# Substitutions in an antibody Fv against a DUF2470 protein

The starting design was an antibody Fv modelled against a DUF2470 domain-containing protein, possibly a single domain of it, from Candidatus Kaiserbacteria bacterium.

Target: MEKAVLYKVKPGQWNTWKEWCTEINTTLREEAILTLEEEQVLHELALGFSLGDDQYVIGFMQGECLPANTAHEINQKHRNMREQCLEKIDYAETLYNIQR

Starting design: VH: EVKLHQSGAELVNPGASVKISCKAPGYTITSFRVEWVKQRPGHGLEWIGEISPRYDTINYNEKFKDKATFTADTSSNTAYMQLSSLTSDDSAVYYCAKAGFEYWGQGTTVTVSS VL: DIELTQSPSSMYASLGERVTITCKASQDVEEYLNWFQQKPGKSPKTLIYHASRLQDGVPSRFSGSGSGQDYSLIISSLEFEDMGIYYCLQQGVYPSTFGGGTKLELK

In silico complex, binder last:
Amino acid sequence: MEKAVLYKVKPGQWNTWKEWCTEINTTLREEAILTLEEEQVLHELALGFSLGDDQYVIGFMQGECLPANTAHEINQKHRNMREQCLEKIDYAETLYNIQR
Amino acid sequence: EVKLHQSGAELVNPGASVKISCKAPGYTITSFRVEWVKQRPGHGLEWIGEISPRYDTINYNEKFKDKATFTADTSSNTAYMQLSSLTSDDSAVYYCAKAGFEYWGQGTTVTVSS
Amino acid sequence: DIELTQSPSSMYASLGERVTITCKASQDVEEYLNWFQQKPGKSPKTLIYHASRLQDGVPSRFSGSGSGQDYSLIISSLEFEDMGIYYCLQQGVYPSTFGGGTKLELK
């Protein structure tokens, strides 16, 4: 299955959010991959864009998407960073999904 | 299909302990997270907690942290829940389930005698 | 802890009827919401996981929908074997919690 969520970045939090995403994608990358294995997530992607003076994030997941195990510090920090930096706007509807 | 097999019914004395086993033929214990649930008539279903053997983590519901102890044994490929200091309130059916609750065990009835 | 409120607590319905059971969470559970059926003397059987995903081997007359705090289980055309108690469960926020159940009886 796939899941996508639209967020709006809270005022002043864009650089904080990007720094956290960089940490996930670099220094914490192996730890993040292990949590995805535990969650049975095959692909996770965070996309950012600007619209006017505001920034937005699309969070995307594909797989069985089991719940995150909050005993892991990386998952706790990720939740805390989402709460600090992002405001959830809406869930996306899948219109089509084609994979080779 | 994943089938979870639990140990049989237990009749035990107050103050004793019981250890319930949970096994999934065809899977290794390190391939999934194991959930534990309590069900009593009139009290619904209660989540006791979760063990993730591969990642060496345990999450207890605070309500059960002094009652339940989770372990997993890779050599016997089995997850366990031990219930200690049993009282009549511990008389219930106990389930294990695979993470996401995709599959449930058949249940283990624990009866604490008076 | 997240409170899950199921409605109705019990109901009677006729064969072939469309049945809807709701589950309202006290806060957003991020679609980590499952639906289970339990028959007397049996273990729970998962019908729907992740709010809307049909579990393998479950008849297509079952469906789930919802997001955030509001979720529904739908039986499009009730069959005799659908009698039992239905529960929702959230895993979006630890500790995982269950709804109080909905007893479904045939007229």
């Amino acid at each position: 299955m796939e899941k996508a969520v639209l967020y709006k970045v809270k005022p002043g939090q864009w650089n904080t959010w990007k720094e956290w995403c960089t940490e996930i994608n670099t220094t914490l990358r192996e730890e993040a991959i292990l949590t995805l294995e535990e969650e049975q997530v095959l692909h996770e992607l965070a996309l950012g864009f600007s619209l006017g003076d505001d920034q937005y994030v699309i969070g995307f997941m594909q797989g069985e998407c089991l719940p995150a195990n909050t005993a892991h510090e990386i998952n706790q920090k990720h939740r805390n960073m989402r709460e600090q930096c992002l405001e959830k706007i809406d869930y996306a509807e899948t219109l089509y999904n084609i994979q080779r | 299909e994943v089938k979870l097999h639990q140990s049989g019914a237990e009749l035990v004395n107050p103050g004793a302990s019981v250890k319930i086993s949970c096994k999934a033929p065809g899977y290794t214990i390190t391939s999934f997270r194991v959930e534990w649930v309590k069900q009593r008539p009139g009290h619904g279903l209660e989540w006791i907690g979760e063990i993730s053997p591969r990642y060496d983590t345990i999450n207890y519901n605070e309500k059960f942290k002094d009652k339940a102890t989770f372990t997993a044994d890779t050599s016997s490929n089995t997850a366990y829940m031990q219930l200690s200091s049993l009282t009549s309130d511990d008389s219930a059916v106990y389930y294990c389930a695979k993470a996401g609750f995709e599959y449930w065990g058949q249940g283990t009835t624990v009866t604490v005698s008076s | 802890d997240i409170e899950l409120t199921q409605s109705p607590s019990s109901m009677y319905a006729s064969l072939g009827e469309r049945v809807t059971i709701t589950c309202k969470a006290s806060q957003d559970v991020e679609e980590y919401l499952n639906w289970f059926q339990q028959k007397p003397g049996k273990s729970p059987k998962t019908l729907i996981y992740h709010a809307s995903r049909l579990q393998d081997g479950v008849p297509s007359r079952f469906s789930g929908s919802g997001s955030g705090q509001d979720y529904s289980l739908i039986i499009s055309s009730l069959e005799f074997e659908d009698m039992g108690i239905y529960y929702c469960l959230q895993q979006g926020v630890y500790p995982s919690t269950f709804g109080g159940g909905t007893k479904l009886e045939l007229k």

Every structure and binding verdict here came from computation, not experiment. Numbering is sequential along each chain; binder residues carry VH or VL, and unprefixed residues are the target's.

The Fv straddled the target loop spanning Glu64 to His72. VL Tyr32 lay against Leu66 and Pro67, while VH Arg33 hydrogen-bonded to the Pro67 backbone. On one side, CDR-H2 met the helix bearing Glu37 and Glu38. On the other, VL Asp28 and VL Glu30 formed salt bridges with Lys88 and Arg82, respectively.

## VL Q91L

VL Q91L was predicted to be helpful. Both side chains rested against Pro67, but leucine's hydrocarbon probably suited the proline ring better than a polar amide. Nearby, VL Tyr94 exchanged contact with Thr70 for Asn69. This mutant became the working design.

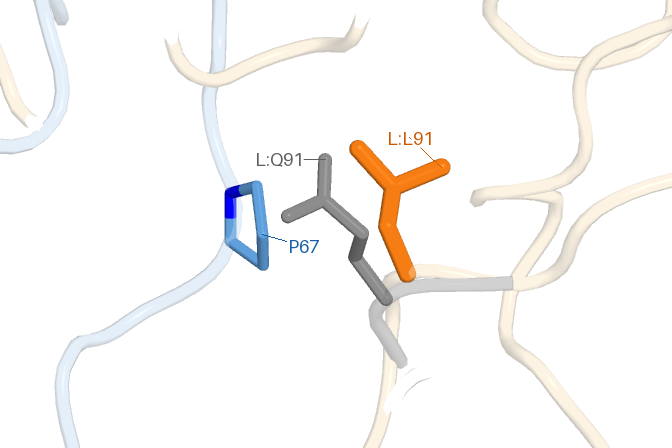
VL Q91L beside Pro67, with the old side chain gray, the new one orange and target residues blue. Here and below, any dashes link polar atoms that lie close in one sampled model; a bond that most other predictions lack is treated as absent in the text.

## VL Y94K

Predicted binding was weaker with VL Y94K. Tyrosine had lain against Asn69, whereas lysine only grazed Ala68, Asn69 and Thr70. A flexible, charged chain seemed a poor replacement for a broad ring, so tyrosine stayed.

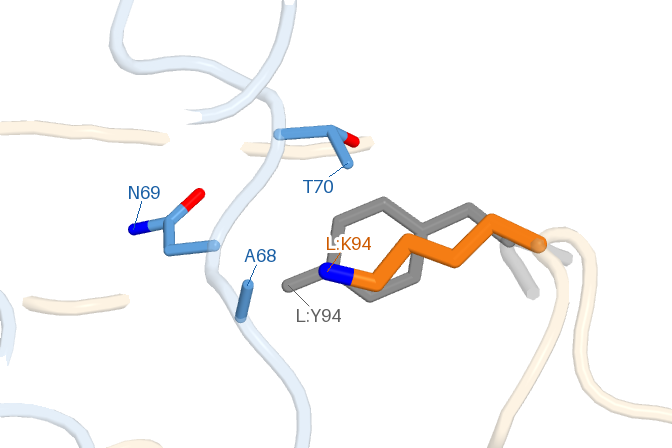
VL Y94K near Ala68, Asn69 and Thr70.

## VH K98F/E102N

The VH K98F/E102N mutant was far inferior by the score and could not be placed reliably. Asparagine removed a negative charge near Glu64, but phenylalanine could not reproduce the hydrogen bond from VH Lys98 to Gln40. Neither was retained, and their separate effects remained unknown.

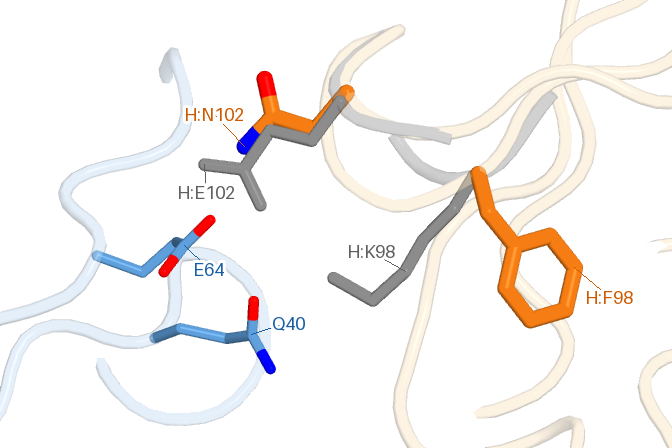
VH K98F/E102N overlaid on the earlier pose, with Gln40 and Glu64.

## VH R33S with VL G92D

Combining VH R33S and VL G92D was predicted to be very harmful. Aspartate gained a salt bridge to Arg79, which glycine had only brushed. Serine, however, lost arginine's contacts with Glu38 and the Pro67 backbone, losses that may have outweighed the gain. Both were dropped.

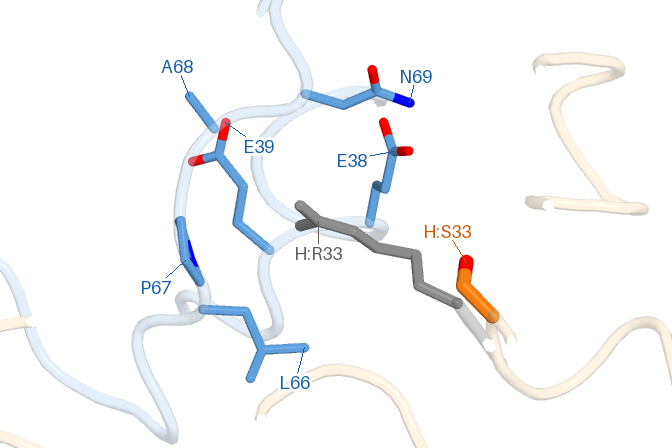
VH R33S with Glu38, Pro67 and neighbouring residues.

## VH G100Q

VH G100Q weakened predicted binding. Glutamine pressed against Leu66 and Pro67, where glycine had just skimmed Leu66, and VL Tyr32 gained a hydrogen bond to the Cys65 backbone. These gains do not explain the result; perhaps CDR-H3 needed glycine's backbone freedom. Glycine was kept.

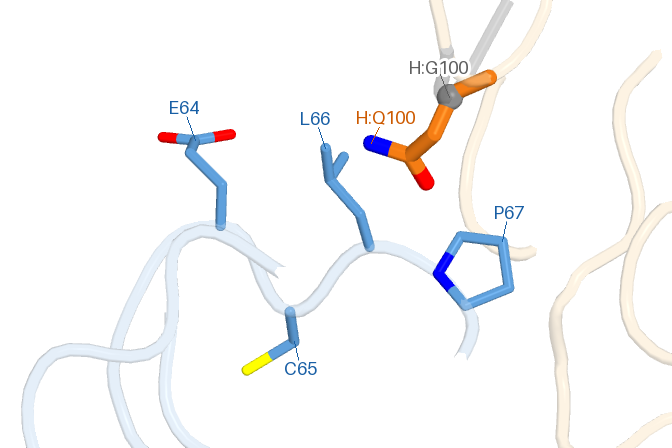
VH G100Q beside Leu66 and Pro67.

## VH R33F

With VH R33F alone, predicted binding was much weaker, and no dependable pose emerged. Phenylalanine offered bulk, but neither a donor for the Pro67 backbone nor a positive charge beside Glu38, suggesting that arginine's polar tip mattered. Arginine stayed.

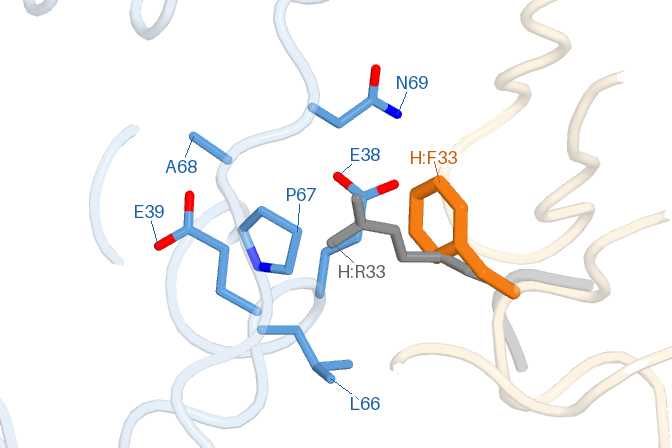
VH R33F overlaid on the earlier pose, with Glu38 and Pro67.

## VL E31M/H50V

VL E31M/H50V proved far inferior by the score and was discarded. VL Glu31 had contacted Tyr91, and VL His50 had covered Met1 and Lys3. Short, branched valine may have lacked the reach, but the mutant's position was too uncertain to tell.

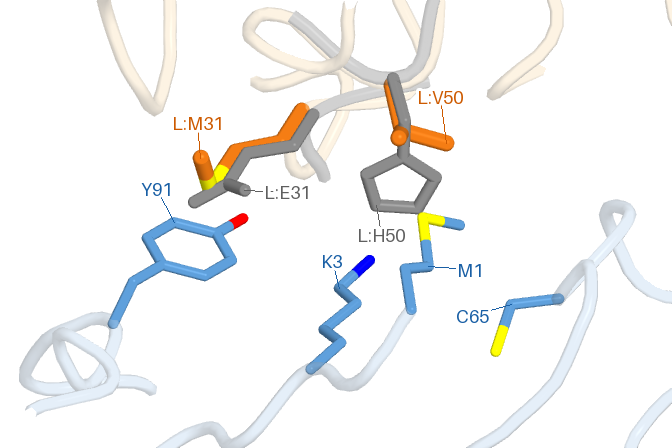
VL E31M/H50V overlaid on the earlier pose, with Met1, Lys3 and Tyr91.

## VL E31Q/Y32L

The VL E31Q/Y32L pair was predicted to be strongly harmful, leaving no trustworthy pose. It neutralised the glutamate beside Tyr91 and removed the aromatic ring covering Leu66 and Pro67. Either loss could have mattered, and neither substitution was kept.

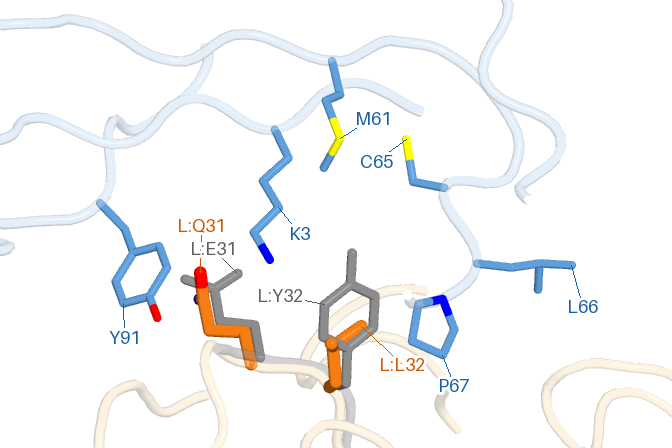
VL E31Q/Y32L overlaid on the earlier pose, with Leu66, Pro67 and Tyr91.

## VH N59V/A99M

Predicted binding grew stronger with VH N59V/A99M. Methionine reached Leu66 and Pro67, whereas alanine had only grazed Leu66; its flexible, nonpolar chain plausibly suited this hydrophobic patch. Valine gave up a hydrogen bond to Asn69, but VL Tyr94 gained one. Both substitutions entered the working design, their individual contributions unresolved.

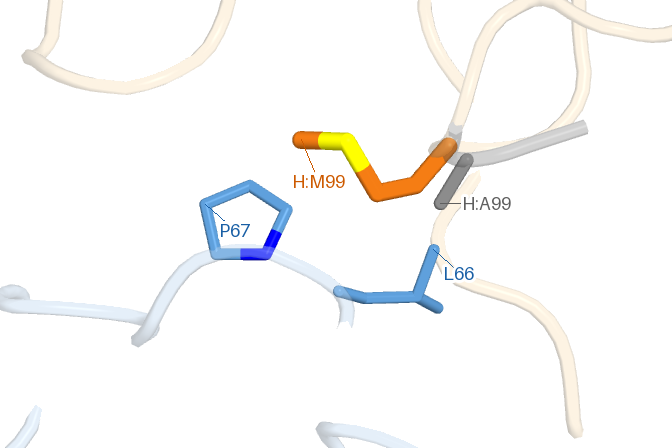
VH A99M beside Leu66 and Pro67.

## VH M99F with VL Y94L

VH M99F plus VL Y94L scored as far inferior. Phenylalanine still contacted Leu66 and Pro67, but leucine lost tyrosine's hydrogen bond and packing with Asn69. The bond from VH Ser52 to Glu38 also vanished, suggesting a wider disturbance. The pair was dropped.

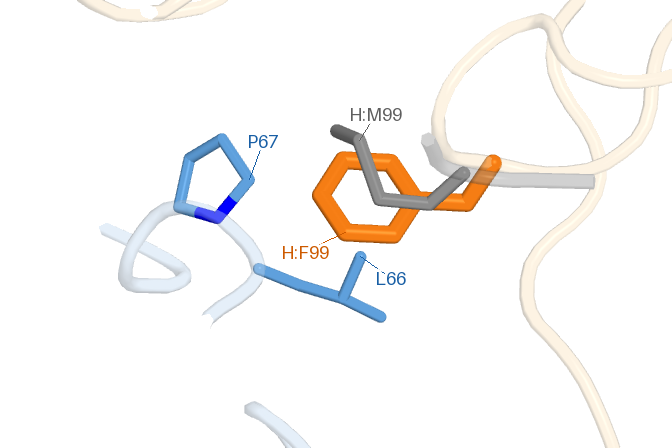
VH M99F beside Leu66 and Pro67.

## VH Y55R with VL R53Y

Together, VH Y55R and VL R53Y greatly weakened predicted binding, and the Fv could not be positioned with confidence. VH Tyr55 had rested on Glu37 and Glu38, hydrogen-bonding to the former; VL Arg53 had contacted Met1 and the Glu2 backbone. Adding positive charge beside the glutamates did not rescue the pair, which was discarded.

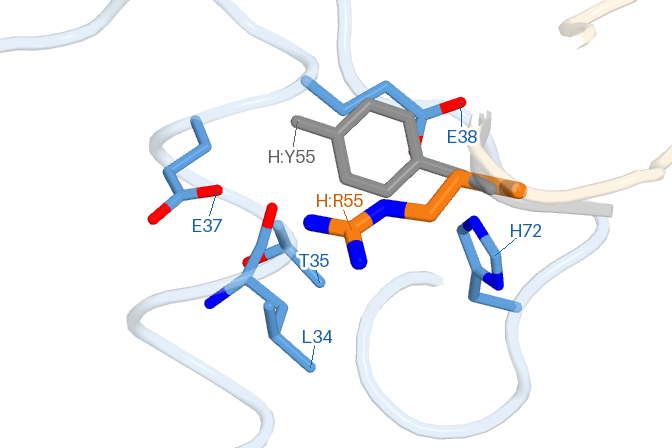
VH Y55R overlaid on the earlier pose, with Glu37 and Glu38.

## VH R33N

VH R33N was predicted to be severely harmful, with no reliable pose. Asparagine can donate hydrogen bonds, but it is neutral and was probably too short to span Glu38, Asn69 and the Pro67 backbone. Arginine was retained.

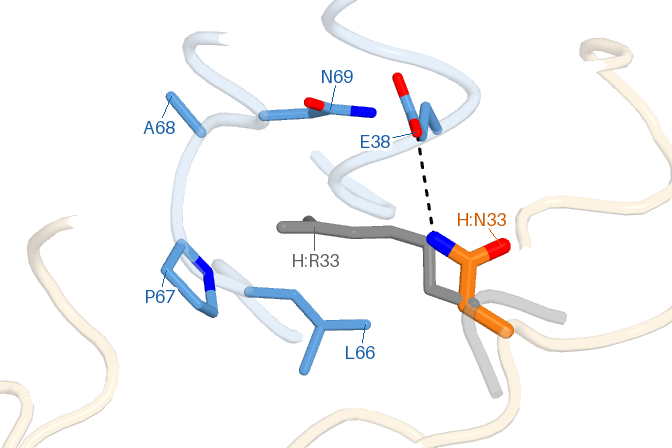
VH R33N with Glu38, Pro67 and Asn69.

## VH R33M/E50Q

For VH R33M/E50Q, predicted binding was much weaker and placement uncertain. Methionine approximated arginine's long stem without its charged, hydrogen-bonding tip. That loss seemed the likelier cause, since VH Glu50 had only skimmed Asn69. Neither was adopted.

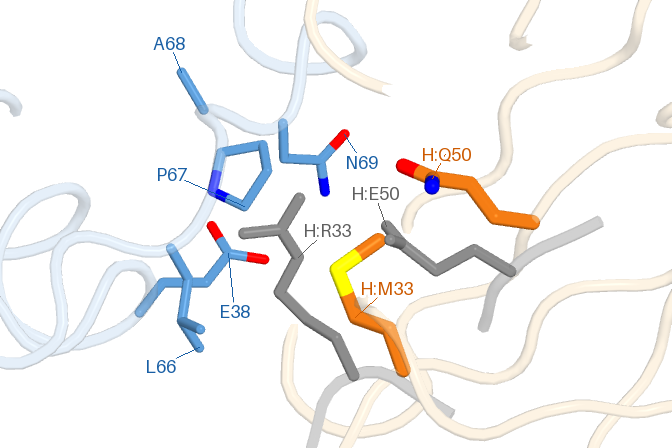
VH R33M/E50Q with Glu38, Pro67 and Asn69.

## VH S52T with VL Y94G

The mutant combining VH S52T and VL Y94G was greatly inferior by the score. Threonine retained a hydroxyl but lost serine's hydrogen bond to Glu38, while glycine abandoned Asn69. A new salt bridge between VH Arg33 and Glu38 apparently could not compensate, and both substitutions were dropped.

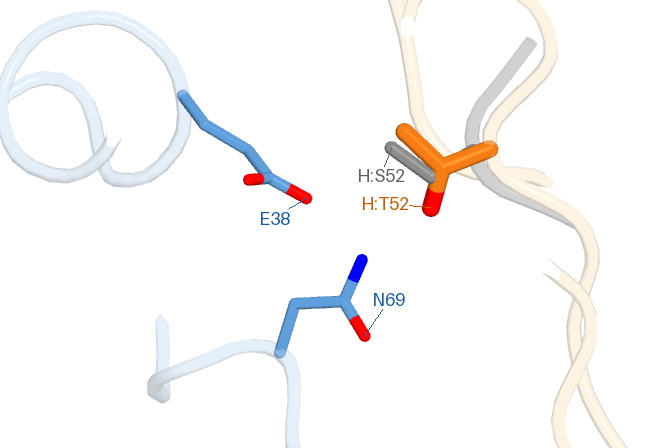
VH S52T near Glu38 and Asn69.

## VL E30D

VL E30D was predicted to be harmless, scoring about level. The shorter acid paired with Lys88 instead of Arg82 and gained a backbone hydrogen bond to Lys3. This basic patch seemed to accept either acid, and the working design kept glutamate.

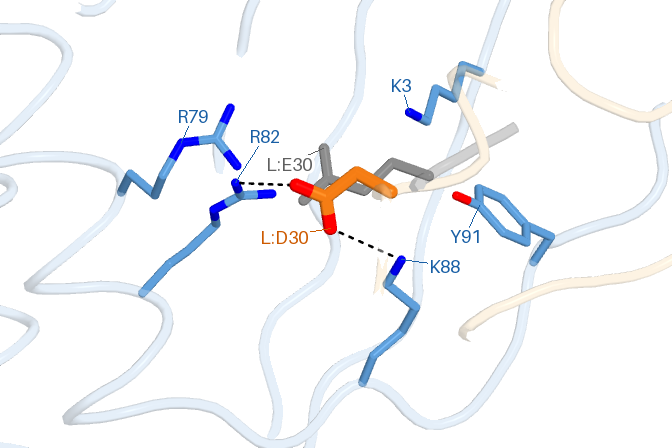
VL E30D with Lys3, Arg82 and Lys88.

## VL D28N/H50F

Predicted binding fell sharply with VL D28N/H50F. Phenylalanine preserved histidine's contacts with Met1 and Lys3 and added Tyr91, but neutral asparagine lost the salt bridge to Lys88. The missing charge was a plausible, unisolated cause. Neither was carried forward.

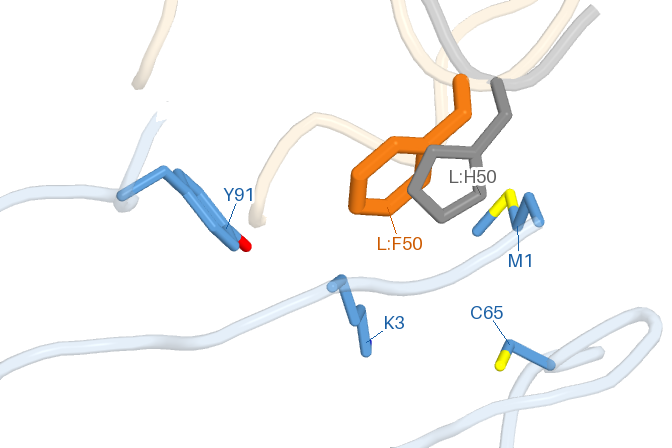
VL H50F beside Met1, Lys3 and Tyr91.

## VH F101P with VL H50L

VH F101P with VL H50L was superior by the score. Leucine kept the Lys3 contact but released Met1. Neither residue at VH 101 steadily touched the target, so proline may have acted by shaping CDR-H3. The VH Gly100 backbone replaced VH Lys98 in bonding to Gln40, and VH Met99 lost Leu66. VL Tyr49 gained a hydrogen bond to Glu64, and VL Glu30 a salt bridge to Lys88. Both substitutions joined the working design.

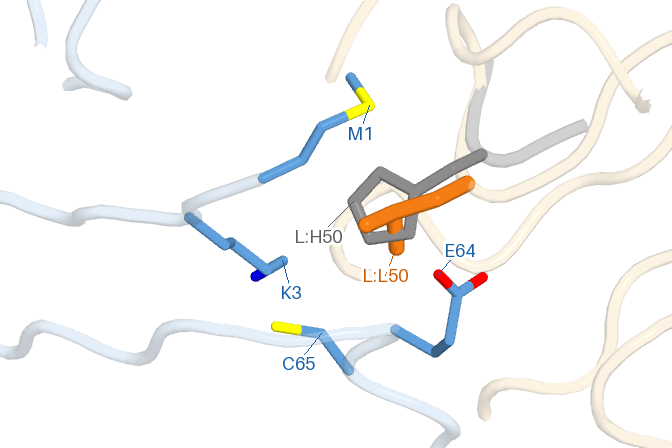
VL H50L with Met1, Lys3 and Glu64.

## VH E50N with VL L91V

Pairing VH E50N with VL L91V was predicted to be very harmful. Valine sat against Pro67, which leucine by then only brushed, while asparagine lost glutamate's faint contact with Asn69. The VL Tyr94 bond to Asn69 and the VL Glu30 bridge to Lys88 disappeared, hinting at indirect effects. Both were rejected.

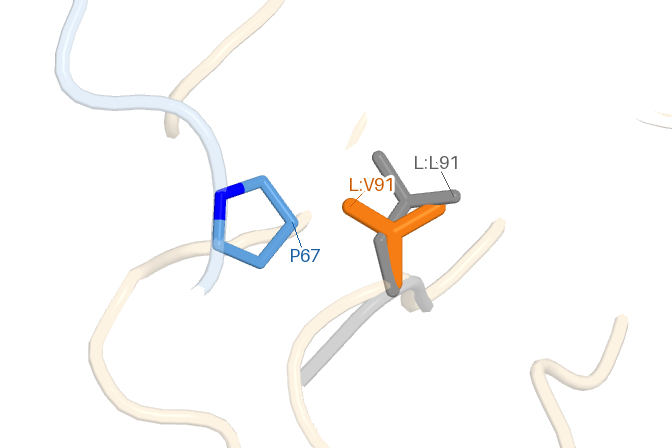
VL L91V beside Pro67.

## What the predictions favor

The best design carried VH N59V/A99M/F101P and VL H50L/Q91L. It was far superior to the start by the score, with a confidently modelled interface.

Final design: VH: EVKLHQSGAELVNPGASVKISCKAPGYTITSFRVEWVKQRPGHGLEWIGEISPRYDTIVYNEKFKDKATFTADTSSNTAYMQLSSLTSDDSAVYYCAKMGPEYWGQGTTVTVSS VL: DIELTQSPSSMYASLGERVTITCKASQDVEEYLNWFQQKPGKSPKTLIYLASRLQDGVPSRFSGSGSGQDYSLIISSLEFEDMGIYYCLQLGVYPSTFGGGTKLELK

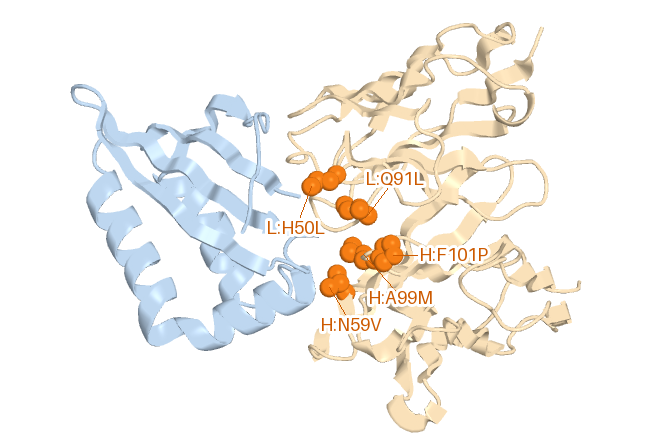
The final complex, with the target pale blue, the binder pale orange and side chains differing from the start as orange spheres.

The predictions favor nonpolar cover for the Leu66–Pro67 patch, supplied by VL Tyr32 and VH Met99, with leucine preferred over glutamine at VL 91. Around it, they favor arginine at VH 33 for Glu38 and the Pro67 backbone, and tyrosine at VL 94 for Asn69; both are supported by single substitutions.

Evidence from paired substitutions, which is less direct, favors hydroxyls from VH Ser52 and VH Tyr55 toward the acidic helix, an acid at VL 28 for Lys88, leucine at VL 50 against Lys3, and arginine at VL 53 for the target's backbone. Either acid appears acceptable at VL 30.

The changes to avoid are replacing VH Arg33 or VL Tyr94, enlarging VH Gly100 to glutamine, and assuming that an extra contact or salt bridge will strengthen predicted binding when an established interaction is lost.